Mutations in a minibinder modelled against an Actinomycetes antitoxin

The helical site on this Actinomycetes antitoxin posed a mixed chemical problem: small and aliphatic residues lay among charges of both signs, so a binder had to cover nonpolar surface while accommodating the polar groups around it. All structures and binding changes described here were computational predictions, not experimental observations.

Target sequence: MSRVRIDRQAAKKLGRGMGDRLSAIIDAIAASHGDKSVDEIEAELDRQMAVAGVTGGSWRGTAEAIAAGETVDLRAP

Starting 88-residue binder: SRRELERALREVRRFVEEARRRVRRGLSREEIDELYATPRRLFSRFIRVYLRSRDRPGVRRLFELVRARANEAFDLADEAEERRERRR

The binder presented its second helix (including positions 29–51) and third helix (including 63–78) to the target. Each trial was built on, and compared with, the current lead, initially the starting design.

Trial 1 changed R to A at position 40 and R to E at loop position 54. R40 had paired with target D20 and hydrogen-bonded to S2; R54 had paired with target E44, near R47. Computed binding fell sharply, leaving no reliable pose. Removing both salt bridges and placing an acid near E44 may have been responsible.

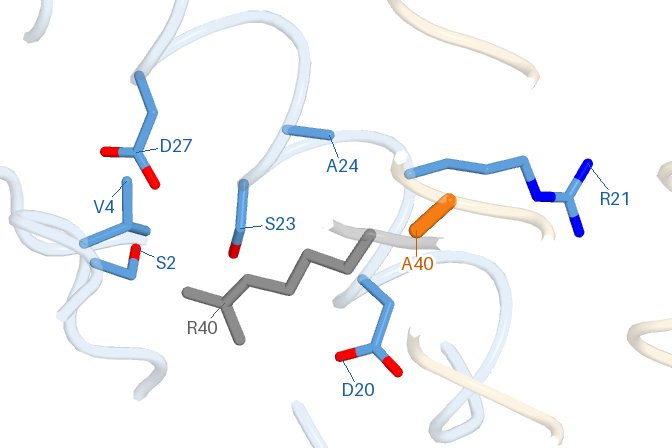
R to A at position 40 near target S2 and D20, with the old side chain gray, the new one orange and target residues blue. Throughout, dashed lines are the polar contacts of just the one model drawn; a bond that most other predictions lack is treated as absent in the text.

Trial 2 replaced L with V at position 51 and N with K at 71, which had rested against target E44 and R21, respectively. The modelled interaction became far weaker, and its geometry uncertain. Valine has less reach, and lysine might repel R21.

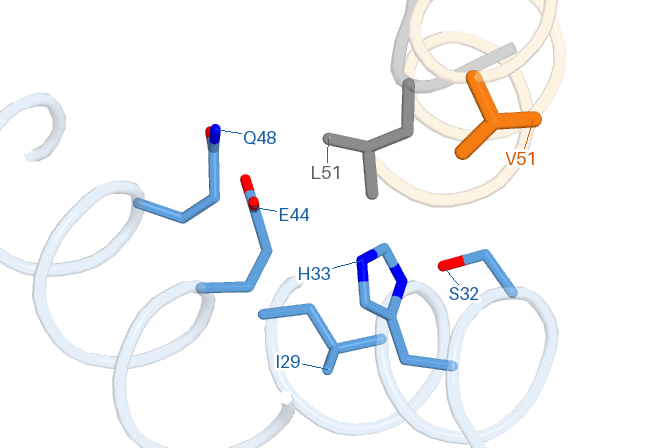
L to V at position 51, overlaid on the earlier pose near target I29 and E44.

Trial 3 combined R to E at position 54, the partner of target E44, with N to S at 71, which had touched target R21. This was a much poorer predicted binder, with no dependable placement. The charge reversal shared with trial 1 was a suspect, though never tested alone.

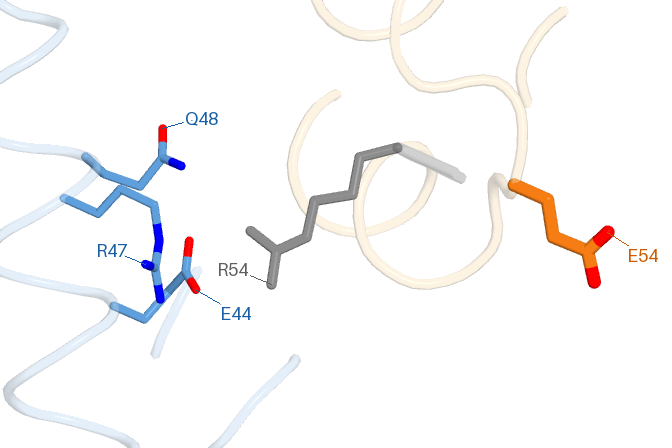
R to E at position 54, overlaid on the earlier pose near target E44 and R47.

Trial 4 introduced S to W at position 44 and N to E at 71. S44 had hydrogen-bonded to the backbone of target A24, while N71 lay against target R21. Computed binding dropped steeply and the pose was unresolved. Tryptophan may have crowded A24, outweighing any attraction between glutamate and R21.

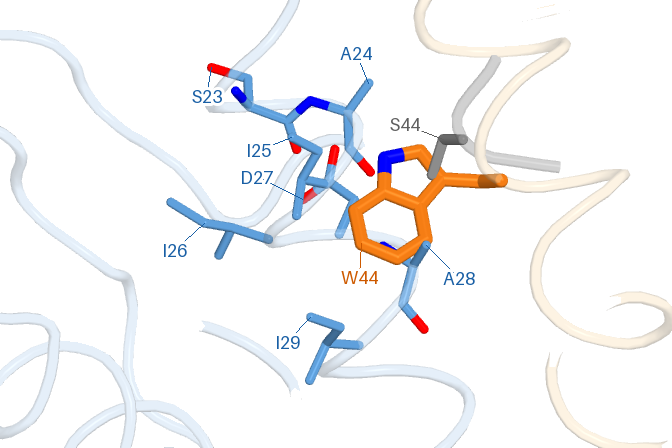
S to W at position 44, overlaid on the earlier pose near target A24 and A28.

In trial 5, the mutations were E to R at position 30, which had no stable target contact, and Y to V at 50, which grazed target Q48. The modelled interaction strengthened, and both were carried forward. Neither new residue contacted the target consistently. Binder F43 gained packing on target R21, while binder S44 lost its hold on target A24 and binder R48 left target A31. The binder may have settled differently, but the contacts did not explain the gain.

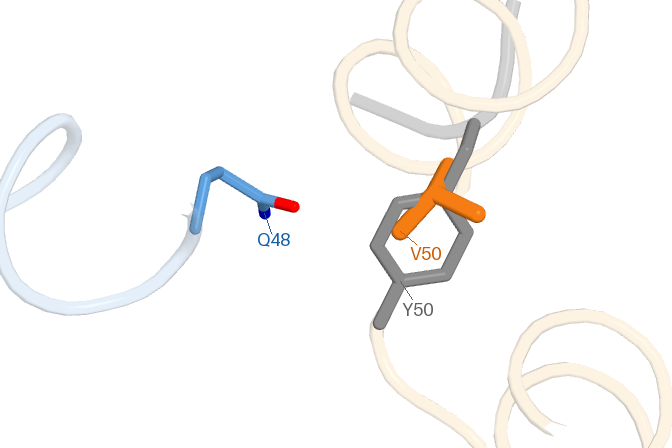
Y to V at position 50, with target Q48.

Trial 6 changed F to L at position 43 and S to A at 44. F43 had covered target R21, A24 and I25, whereas S44 now only brushed A24. Predicted binding went down heavily, with no credible pose. Leucine may have covered this patch less fully than the ring.

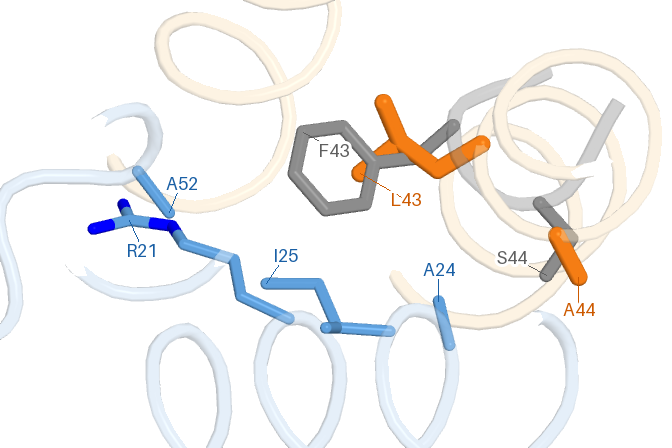
F to L at position 43 and S to A at 44, with target R21, A24 and I25.

Trial 7 paired F to L at position 43, over that same patch, with R to Q at 67, which had skimmed target V51 and A52. The modelled interaction was much weaker and could not be placed reliably. This added to suspicion of L43 without isolating it.

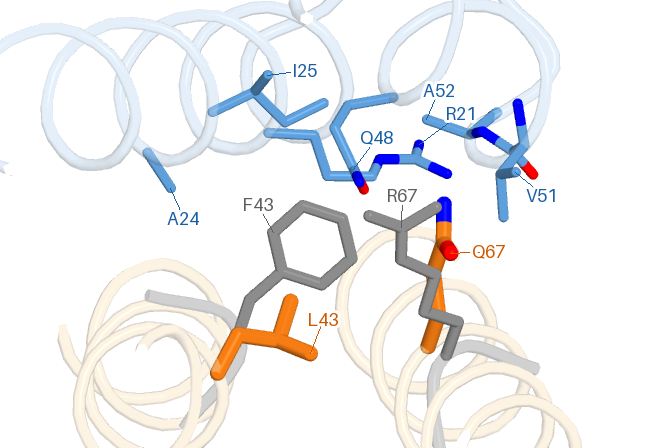
F to L at position 43 and R to Q at 67, overlaid on the earlier pose near target R21, I25 and V51.

Trial 8 substituted K for R at position 67, lightly touching target V51 and A52, and L for N at 71, hydrogen-bonded to target R21. A far poorer predicted binder resulted, its orientation uncertain. Leucine's side chain cannot hydrogen-bond, a possible cost beside arginine.

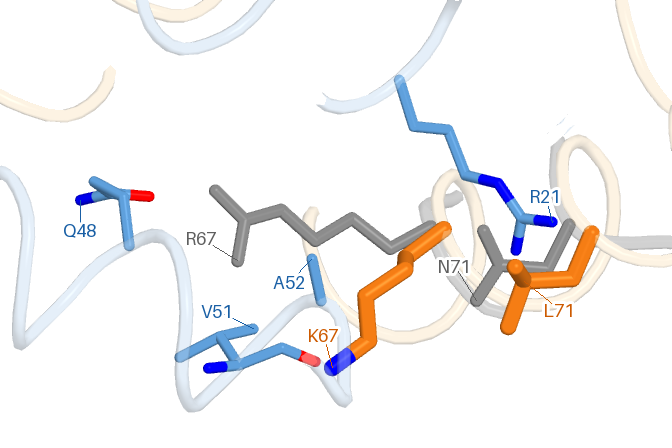
R to K at position 67 and N to L at 71, overlaid on the earlier pose near target R21 and V51.

Trial 9 changed S to T at position 44, which brushed target A24, and F to L at 63, which lacked a steady target contact. Computed binding went down. T44 grazed target A24 and A28, and L63 remained unengaged; these small differences offered no clear explanation.

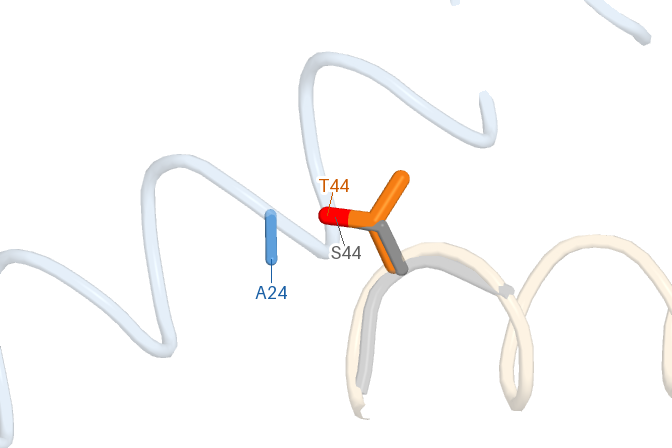
S to T at position 44, with target A24.

Trial 10 made two mutations, L to F at position 51 and R to F at 67. L51 had packed against target A28 and E44, and R67 had skimmed target V51 and A52. The modelled interaction weakened greatly, leaving no trustworthy pose. The rigid rings may have fitted less readily than the flexible chains they replaced.

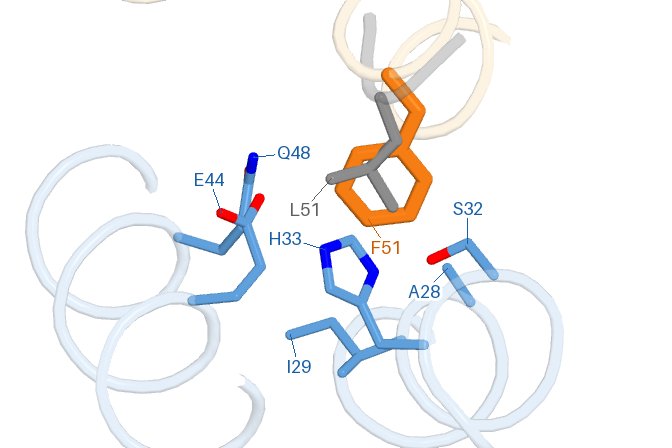
L to F at position 51, with target A28, I29 and E44.

Trial 11 changed Y to W at position 36, against target R16, and I to F at 47, against target I25 and A28. Computed binding was far lower and the arrangement unclear. Either larger side chain could have held the helices apart.

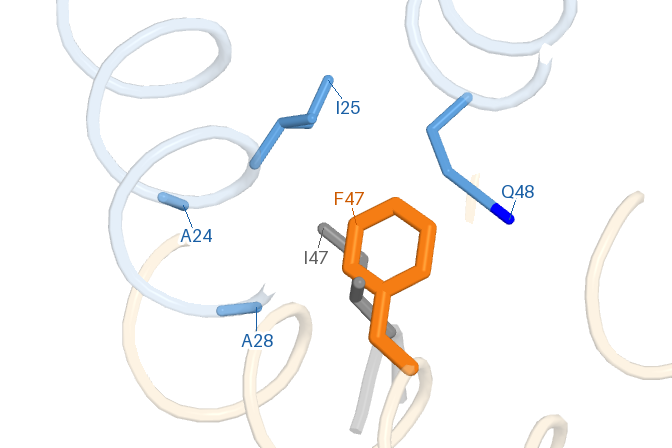
I to F at position 47, overlaid on the earlier pose near target I25 and A28.

Trial 12 tested Y to L at position 36, which lay on target R16, and S to M at 44, which brushed target A24. Predicted binding declined severely, without a settled pose. Leucine gave up a flat ring suited to arginine, and methionine may have lacked room.

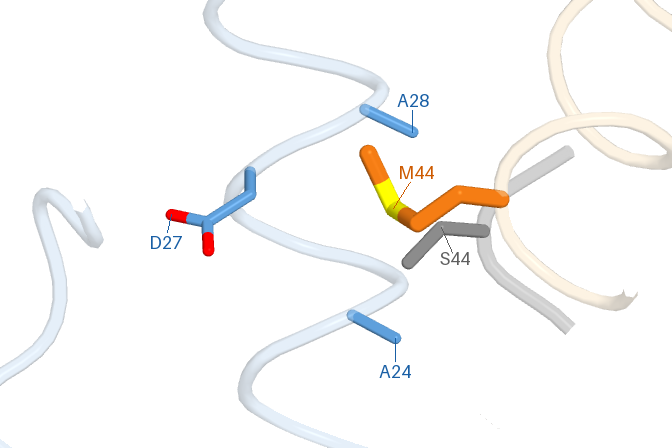
S to M at position 44, overlaid on the earlier pose near target A24 and D27.

Trial 13 changed F to A at position 63, without a lasting target contact, and F to Y at 74, packed against target G17, D20 and R21. Computed binding went up, making this the current lead. Y74 kept the same partners and A63 remained unengaged. A hydroxyl could suit these polar surroundings, although no new hydrogen bond appeared and neither mutation was isolated.

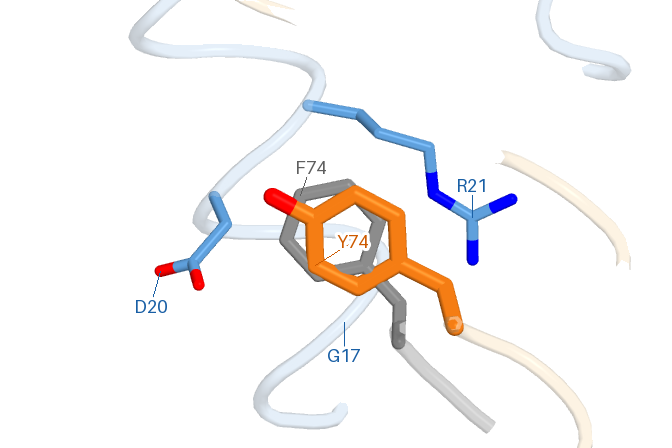
F to Y at position 74, with target G17, D20 and R21.

Trial 14 changed A to H at the unengaged position 63 and Y back to F at 74, over target G17, D20 and R21. The variant was a poorer predicted binder. F74 retained that packing, H63 found no steady partner, and binder R40 gained packing on target D20. This was consistent with a preference for tyrosine at 74, a small residue at 63, or both.

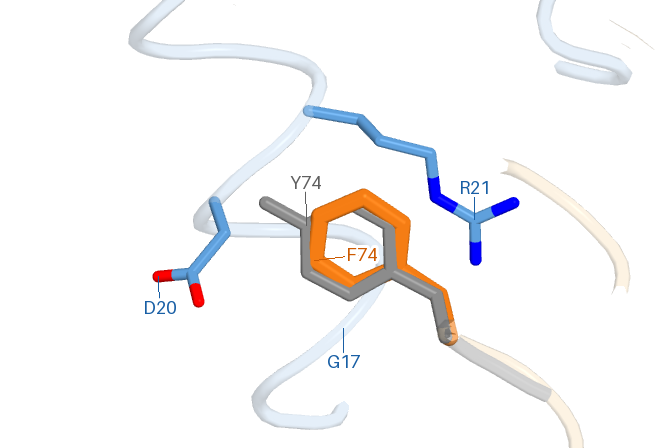
Y to F at position 74, with target G17, D20 and R21.

Trial 15 combined R to Y at position 40 with L to M at 51. R40 had paired with target D20 near R16; L51 had contacted target A28, I29, S32 and E44. The modelled interaction became much weaker, with no convincing pose. Lost positive charge or altered packing could each account for this.

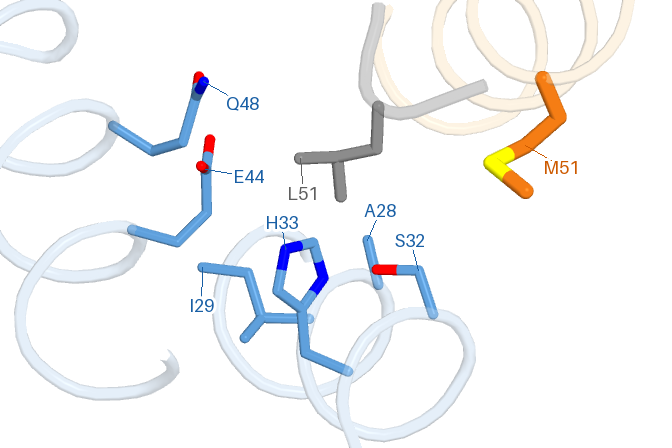
L to M at position 51, overlaid on the earlier pose near target A28, I29 and E44.

Trial 16 changed F to Y at position 43, on target R21, A24 and I25, and Y to R at 74, on target G17, D20 and R21. Computed binding plunged and placement was uncertain. A hydroxyl may have suited the nonpolar patch poorly, while R74 removed a ring and brought like charge toward R21.

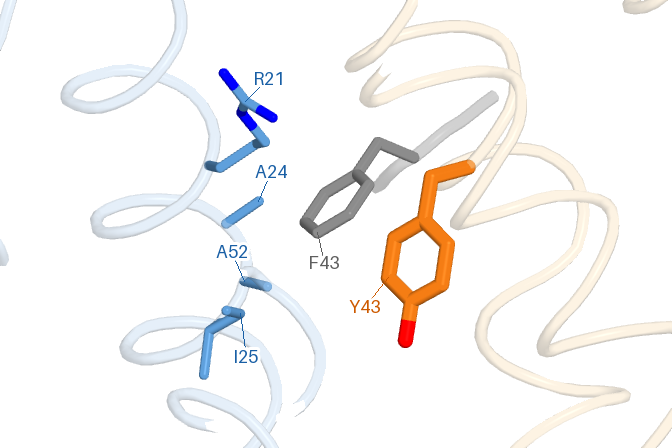
F to Y at position 43, overlaid on the earlier pose near target R21, A24 and I25.

Trial 17 introduced R to E at position 48, against target A28, and L to F at 51, against target A28, I29, S32 and E44. Predicted binding was much weaker. E48 lost contact, while F51 kept A28, I29 and E44 and exchanged S32 for H33 and Q48. Binder F43 left target A24 and reached A52, binder F46 and R67 engaged target V51, and binder D75 lost its salt bridge to target R21. The larger ring may have shifted the binder into a less favorable position.

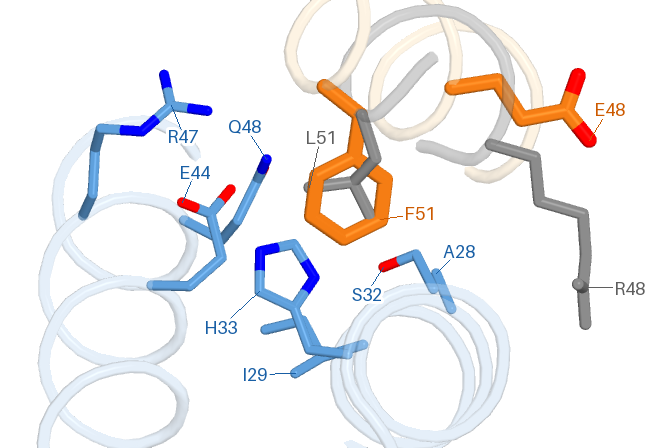
L to F at position 51 and R to E at 48, with target A28, H33 and E44.

Trial 18 changed R to K at position 40, paired with target D20 but near R16, and N to S at 71, hydrogen-bonded to target R21. The modelled interaction grew stronger, and both mutations were kept. K40 only grazed D20, S71 made a backbone hydrogen bond with R21, and binder Y74 gained a hydrogen bond to D20. Lysine may have eased repulsion from R16 and freed D20 for the tyrosine. Serine's presence here suggested that it was not by itself the problem in trial 3.

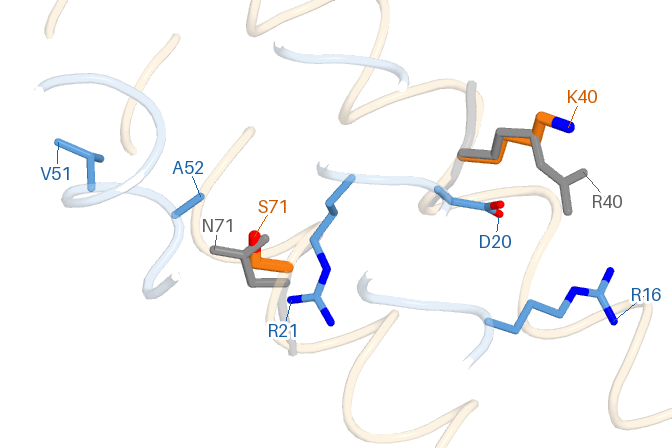
R to K at position 40 and N to S at 71, with target R16, D20 and R21.

The trial 18 design was the best overall, a far better predicted binder than the start, with a confidently modelled interface. It carried R30, K40, V50, A63, S71 and Y74.

Final sequence: SRRELERALREVRRFVEEARRRVRRGLSRREIDELYATPKRLFSRFIRVVLRSRDRPGVRRLAELVRARASEAYDLADEAEERRERRR

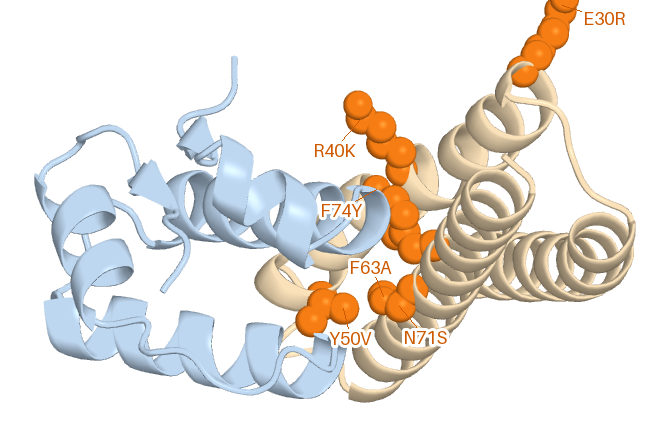
The final complex, with the target pale blue, the binder pale orange and side chains differing from the start as orange spheres.

The predictions favored a nonpolar center on the binder: phenylalanine at 43 over target R21, A24 and I25, and aliphatic I47 and L51 around target A28, I29 and Q48. Around it, binder Y36 and D33 met target R16, Y74 covered target G17, D20 and R21, S71 and D75 engaged target R21, and D78 bound the target G17 backbone. Arginines at 48 and 67 contacted target A28 and Q48, respectively. Because mutations came in pairs, individual preferences remained inferences, and the aspartates were never varied. The modelled results argued for keeping a positive residue at 40 and a small polar one at 71, and against replacing the rings at 36 and 43, removing aromatic character at 74, adding bulk at 44, 47 or 51, or placing acids at 48 and 54.